# Nanobody variants against a bacterial DUF2158 domain-containing protein

The target is a DUF2158 domain-containing protein from bacteria.

Target sequence: MEYSIGEIVQLKSGGPQMTVQRIIGSDSFNLIIKAADEFMKTQGFKEGDIVCQWFNGNKLESGTFKAEGLKKPE

Starting nanobody (VHH), numbered sequentially: QWQLVESGGGLVQAGGSLRLSCTASGFTVSDYMMGWYRQTAGNEREWVAFIFPNGRTYYADSVKGRFTISRDNAKNTVYLQMNSLKPEDTAVYYCATFDVLLGTLLSWGQGTPVTVSS

A model of the two together, with the target as the first chain:
Amino acid sequence: MEYSIGEIVQLKSGGPQMTVQRIIGSDSFNLIIKAADEFMKTQGFKEGDIVCQWFNGNKLESGTFKAEGLKKPE
Amino acid sequence: QWQLVESGGGLVQAGGSLRLSCTASGFTVSDYMMGWYRQTAGNEREWVAFIFPNGRTYYADSVKGRFTISRDNAKNTVYLQMNSLKPEDTAVYYCATFDVLLGTLLSWGQGTPVTVSS
């Protein structure tokens, strides 16, 4: 499953549309991102996991998801 | 109002040591990814060390084994212990705060200069 930064996705189980903001392991040129990805991998996340943002009412939320659990909206 | 204030810079001979401090106000340092970067006269910015909320650390290859990042949560302060200093370490050192999920810069200080003489 391939997703791009800026793409709109949803969980396969439902819920809000989300914007893809980062893909863990996809940016080797930015040391900040590389360091954050190495930390995220120590927390059990894998390369290819998708960092998304979405709105819950007026509140902006973030989370990290497995690509296999996401779909593109119809 | 988030603020970061760096201190501890100065002039030191090659092979020497310095300890930089970064005191935060308006937020708790242990809740965020904290880091140090340095900027040389040639405008090159190099990120050198990070500390994460769980205490895990990360170092750039150029400083690994010589620099140690740490924090004192009671003082809301992050440190950079710099040992075996080289003239190439000469720079203005800045402390910064990041969102760990997004990897985005949230705040930074005004910097503390370090000069390493040969």

All structures and binding effects described here are computed predictions, not laboratory measurements.

## 1. F52N/G103A

In the binder, CDR2 Phe52 rests against target Ala35, Ala36 and Phe39, while CDR3 Gly103 only grazes target Arg22, Ile32 and Ile33. The variant ranks higher and becomes the running best. Asn52 keeps the Phe39 contact and hydrogen-bonds to the Ala35 backbone, Ala103 meets Arg22, and binder Met33 settles against Ala35 and Ala36. A smaller residue at 52 may let the target helix sit closer, though either mutation could supply the gain.

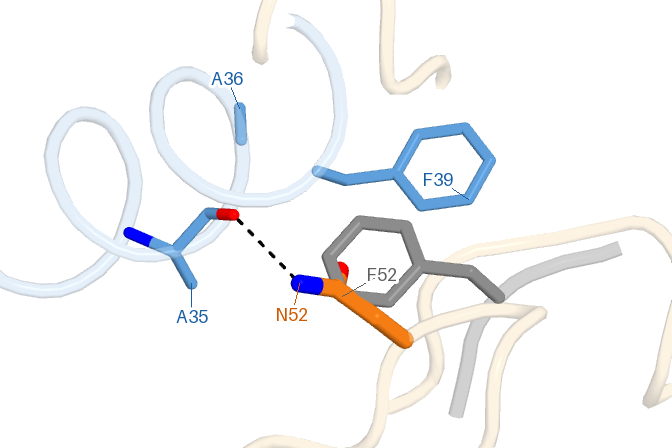
F52N beside target Ala35, Ala36 and Phe39, with the old side chain gray, the new one orange and target residues blue. The close-ups each come from a single predicted structure, whose polar contacts are dashed; a bond that most other predictions lack is treated as absent in the text.

## 2. Y59W/L102H

CDR2 Tyr59 scarcely reaches target Leu31, and CDR3 Leu102 lies against Gln21 and Gln53 on the target's strands. The pair is predicted to be tolerated, leaving the running best unchanged. Trp59 remains peripheral, while His102 hydrogen-bonds to target Gln21 and Ser62. Binder Leu101 loses its Ser62 contact, perhaps offsetting those bonds.

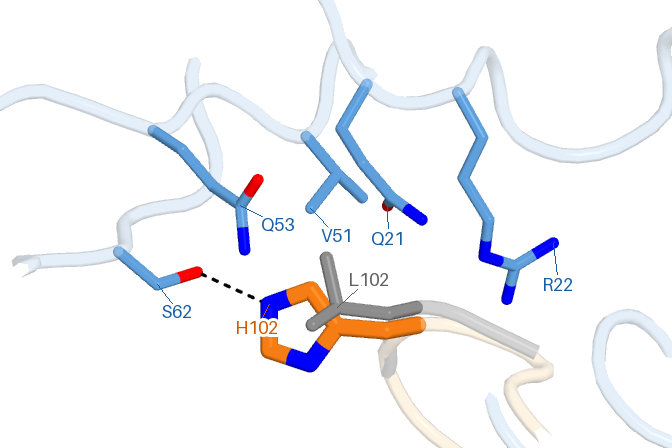
L102H with target Gln21, Gln53 and Ser62.

## 3. Y58R

CDR2 Tyr58 contacts target Ala35 and hydrogen-bonds to Glu38. Arginine here ranks lower. It forms a salt bridge with Glu38 but also lies against target Lys34, where repulsion between positive charges may outweigh the benefit.

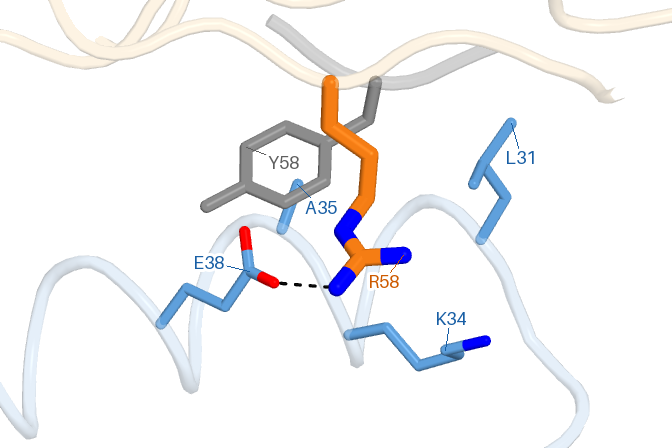
Y58R among target Leu31, Lys34, Ala35 and Glu38.

## 4. N54L/F98Y

CDR2 Asn54 touches target Phe39, and CDR3 Phe98 touches target Ile32. This combination is predicted to be strongly damaging. Both contacts persist and Leu54 also reaches target Thr42, but binder Asn52 loses its hydrogen bond and Val100 leaves target Ala36. Either mutation may unseat the helix.

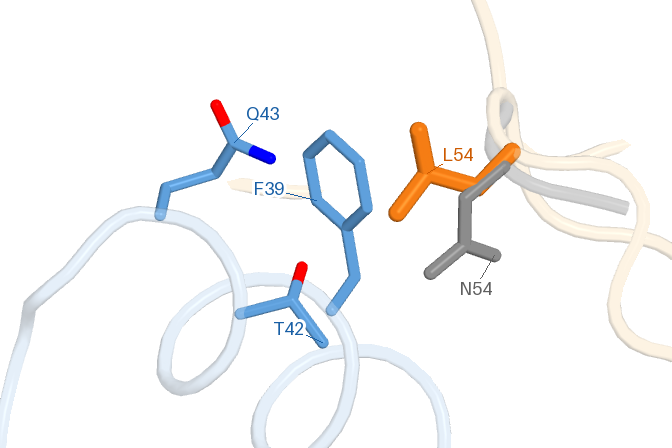
N54L near target Phe39, Thr42 and Gln43.

## 5. Y58F/L102Y

These mutations replace Tyr58, which hydrogen-bonds to target Glu38, and Leu102, which contacts target Gln21 and Gln53. The variant ranks below the running best. Phe58 keeps its packing but lacks the bonding hydroxyl, and Tyr102 trades both glutamines for a hydrogen bond to target Ser62, which binder Leu101 no longer touches. Any of these losses could contribute.

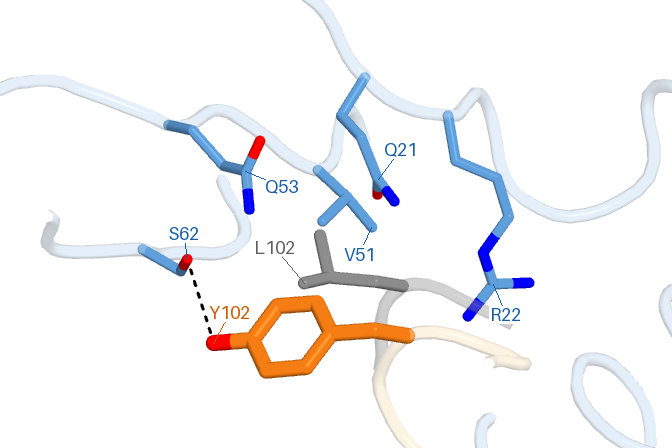
L102Y alongside target Gln21, Gln53 and Ser62.

## 6. L101I/A103L

CDR3 Leu101 makes a backbone hydrogen bond to target Arg22 and contacts Met40, Val51 and Ser62; binder Ala103 also touches Arg22. Together the mutations are predicted to be damaging. Ile101 retains only Arg22 and Met40, Leu103 extends to target Ile33 and Ala36, and binder Leu102 loses target Gln21. Extra bulk at 103 may shift the loop, although this variant cannot separate the two effects.

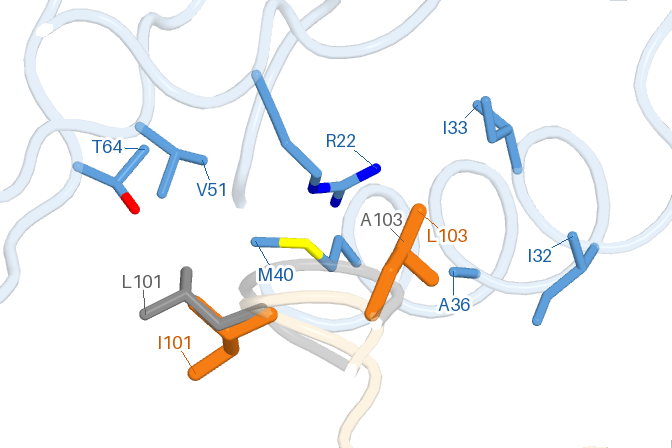
L101I/A103L with target Arg22, Ile33, Ala36 and Met40.

## 7. F98L

The binder's Phe98 ring leans on target Ile32. Leucine ranks about level and is not carried forward. It makes the same contact, suggesting that a hydrophobic side chain suffices without an aromatic ring.

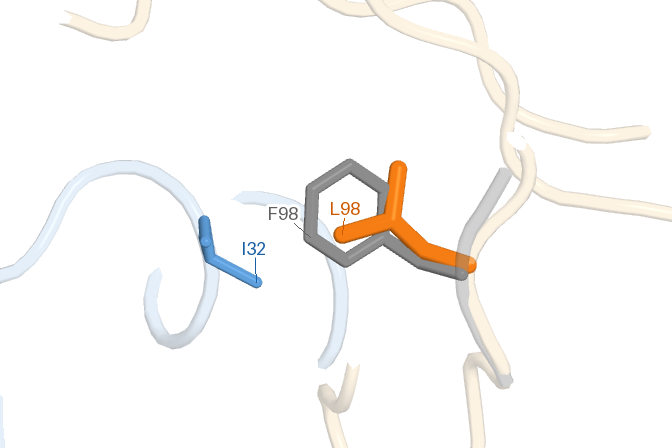
F98L next to target Ile32.

## 8. V100E/L101Y

In CDR3, Val100 sits against target Ala36 and Phe39, and Leu101 against target Met40, Val51 and Ser62. The variant ranks far lower. No reliable binding arrangement emerges, so its contacts are unknown. Burying a charge on a nonpolar patch and crowding it with tyrosine are both plausible causes.

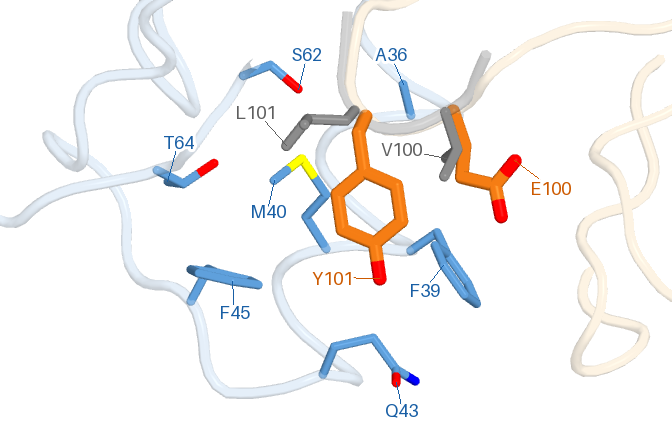
V100E/L101Y with target Ala36, Phe39, Met40 and Ser62.

## 9. Y58V/T104R

Binder Tyr58 engages target Ala35 and Glu38, whereas CDR3 Thr104 has no consistent partner. The pair is predicted to be advantageous and joins the running best. Val58 gives up Glu38 and nestles against target Leu31 and Ala35, while Arg104 only brushes target Gln53. Binder Phe50 regains Ala35, Arg56 reaches target Thr42, and Asn54 hydrogen-bonds to that threonine. Compact valine may let CDR2 seat better, but a contribution from Arg104 cannot be excluded.

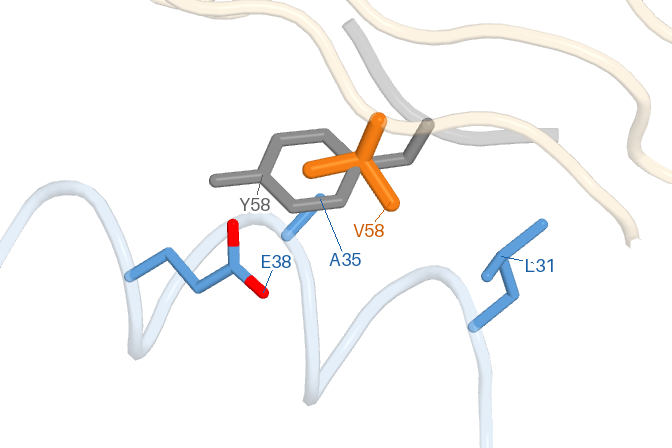
Y58V beside target Leu31, Ala35 and Glu38.

## 10. P53G/L101F

CDR2 Pro53 rests on target Phe39, and the Leu101 side chain now contacts target Met40 and Ser62. Replacing both ranks much lower. Gly53 nearly loses Phe39 and binder Asn52 loses its hydrogen bond, while Phe101 exchanges Ser62 for target Phe45. Glycine may loosen a turn that proline holds rigid, though the larger ring at 101 could also interfere.

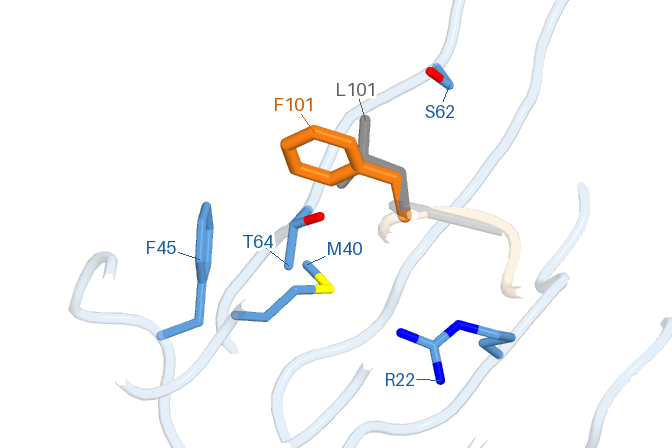
L101F among target Arg22, Met40, Phe45 and Ser62.

## 11. P53L/A103M

Binder Pro53 touches target Phe39, and Ala103 fits against target Arg22 and Ile33. These mutations are predicted to be severely damaging. The binder cannot be placed with confidence, so contacts offer no explanation. One or both sites may lack room for a longer side chain.

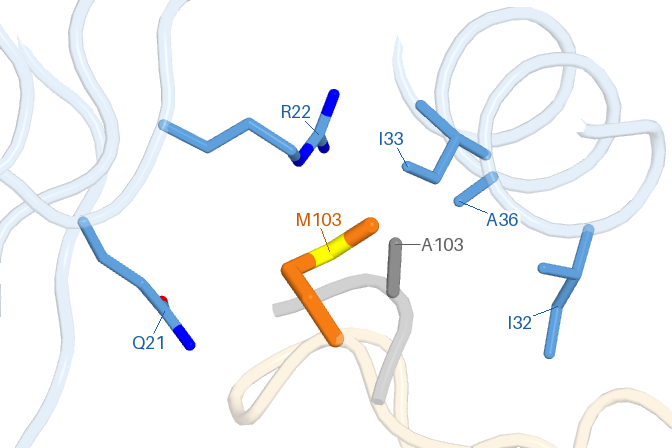
A103M near target Arg22, Ile32 and Ile33.

## 12. L101I

Binder Leu101 contacts target Met40 and Ser62 and makes a backbone hydrogen bond to Arg22. On its own, isoleucine ranks higher, giving a new running best. It keeps Arg22 and Met40 and adds no partner, so the contacts do not explain the gain. The result points to A103L as the liability in variant 6, although the background differs.

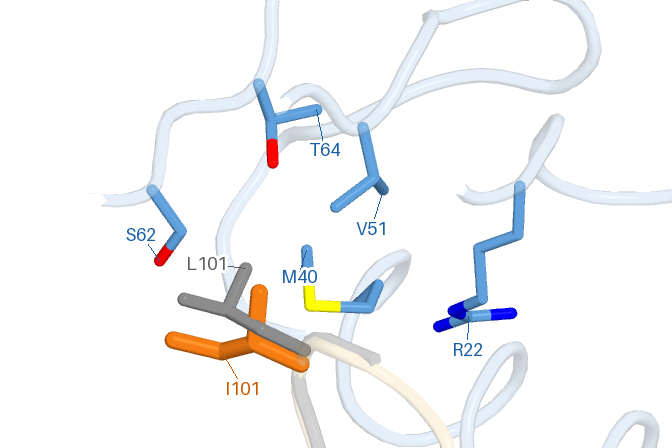
L101I with target Arg22, Met40 and Ser62.

## 13. R56K/Y59T

In CDR2, Arg56 now only skims target Glu38 and Thr42, as Tyr59 does target Leu31. The changes are predicted to be tolerated, and the running best stands. Lys56 touches Thr42, Thr59 has no lasting contact, and binder Ala103 loses target Ile33. The preserved charge and peripheral location probably limit the effect.

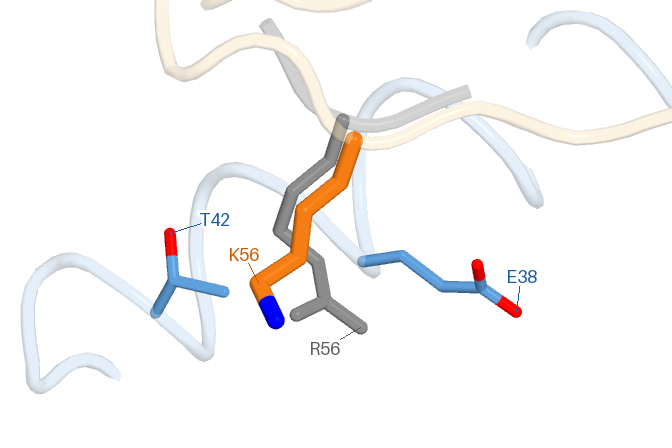
R56K beside target Glu38 and Thr42.

## 14. F50L/V100I

CDR2 Phe50 covers target Leu31, Ile32 and Ala35, while Val100 meets target Ala36 and Phe39. This variant ranks far below the running best. Leu50 exchanges Leu31 and Ile32 for Phe39, and binder Asn54 loses its bond to target Thr42. Ile100 adds target Met40 and a backbone hydrogen bond to Arg22. Uncovering the two hydrophobic helix residues may account for part of the drop.

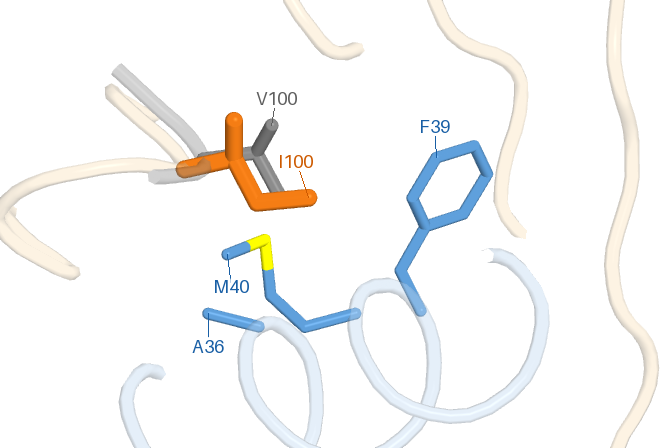
V100I with target Ala36, Phe39 and Met40.

## 15. N52Q/P53F

Binder Asn52 hydrogen-bonds to the backbone of target Ala35 and, like Pro53, contacts target Phe39. The double mutation is predicted to be highly damaging. Phe53 still touches Phe39, but the longer Gln52 makes no hydrogen bond, and binder Asn54 loses both Phe39 and target Thr42. The turn appears to depend on precise side-chain sizes.

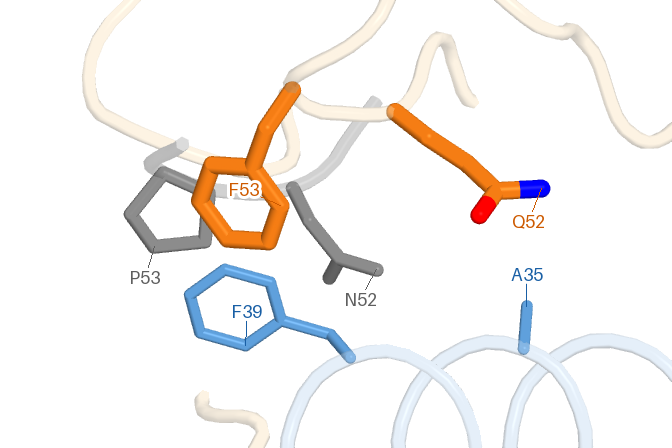
N52Q/P53F near target Ala35 and Phe39.

## 16. F50Y/R56N

Binder Phe50 lies across target Leu31, Ile32 and Ala35, and Arg56 lightly touches target Glu38 and Thr42. The pair ranks lower. Tyr50 keeps the same partners and Asn56 still grazes Thr42, so contacts reveal little. A hydroxyl in nonpolar surroundings, or loss of positive charge near Glu38, could be responsible.

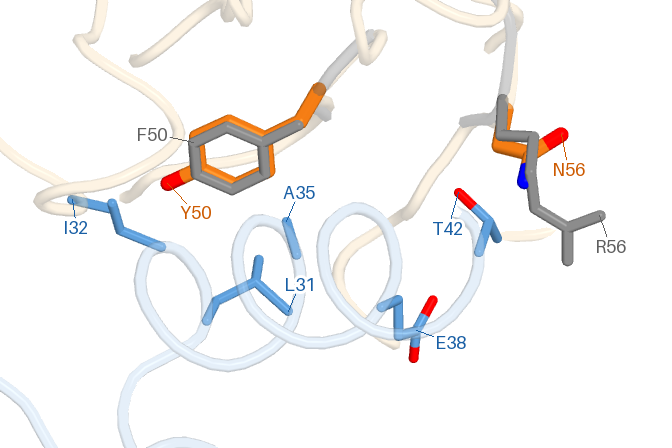
F50Y/R56N with target Leu31, Ile32, Ala35, Glu38 and Thr42.

## 17. M33F

CDR1 Met33 fits against target Ala35 and Ala36. Phenylalanine here ranks far lower. It touches both alanines, yet binder Asn52 loses its hydrogen bond and Asn54 leaves target Phe39. The rigid ring probably holds the helix away from CDR2, where flexible methionine can adapt.

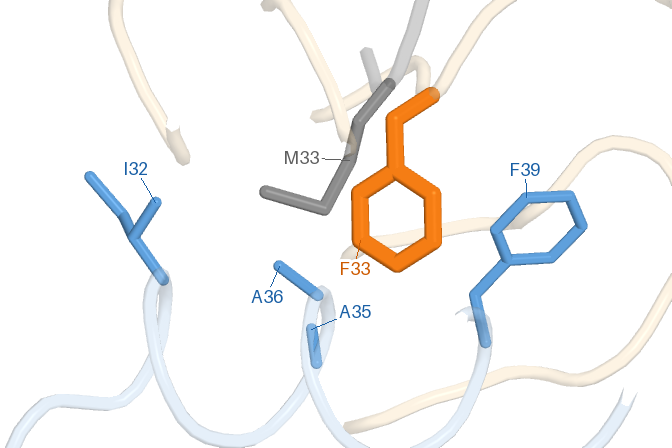
M33F among target Ile32, Ala35, Ala36 and Phe39.

## 18. V100I

Binder Val100, which contacts target Ala36 and Phe39, is now mutated alone. The change is predicted to be damaging. Ile100 keeps both partners and adds a backbone hydrogen bond to target Arg22, so the contacts leave the decline unexplained, though crowding is possible. The larger drop in variant 14 suggests that F50L carries its own cost.

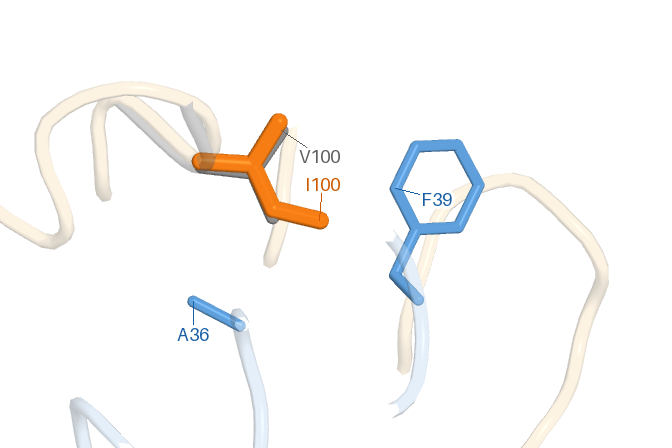
V100I beside target Ala36 and Phe39.

## The best design and what the predictions favor

Variant 12, carrying F52N/Y58V/L101I/G103A/T104R, is the overall best. It ranks far higher than the start, and its interface is predicted with confidence.

Final sequence: QWQLVESGGGLVQAGGSLRLSCTASGFTVSDYMMGWYRQTAGNEREWVAFINPNGRTVYADSVKGRFTISRDNAKNTVYLQMNSLKPEDTAVYYCATFDVILARLLSWGQGTPVTVSS

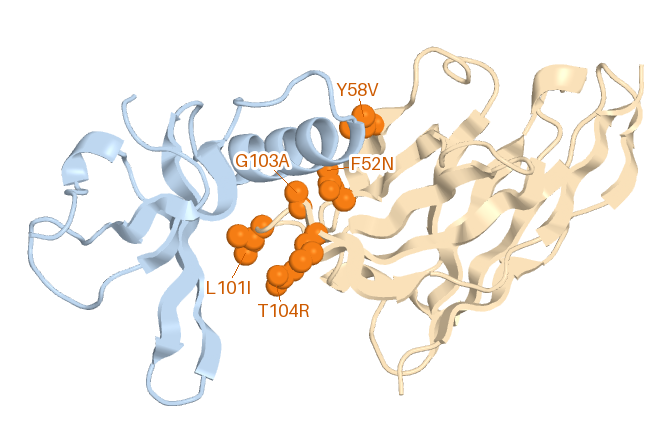
The final complex, with the target pale blue, the binder pale orange and side chains that differ from the start as orange spheres.

The predictions favor a closely fitted, mostly hydrophobic surface along the target helix from Leu31 to Thr42. Binder Trp47, Phe50 and either phenylalanine or leucine at 98 cover target Ile32. Flexible Met33 and compact Val58 and Val100 suit the target's small Ala35 and Ala36. The binder's Asn52, Pro53 and Asn54 gather around target Phe39, with the short amides hydrogen-bonding to the Ala35 backbone and Thr42. Toward the target's strands, Ile101, Leu102 and a small Ala103 are favored, while binder position 59 accepts varied side chains.

The predictions disfavor added bulk at binder positions 33 and 100 and arginine at 58, near target Lys34. Paired mutations also argue, less conclusively, against altering Phe50 or the 52–54 turn, placing a charge at 100 or an aromatic ring at 101, and enlarging Ala103. Preserving the fit against the helix appears to matter more than adding contacts.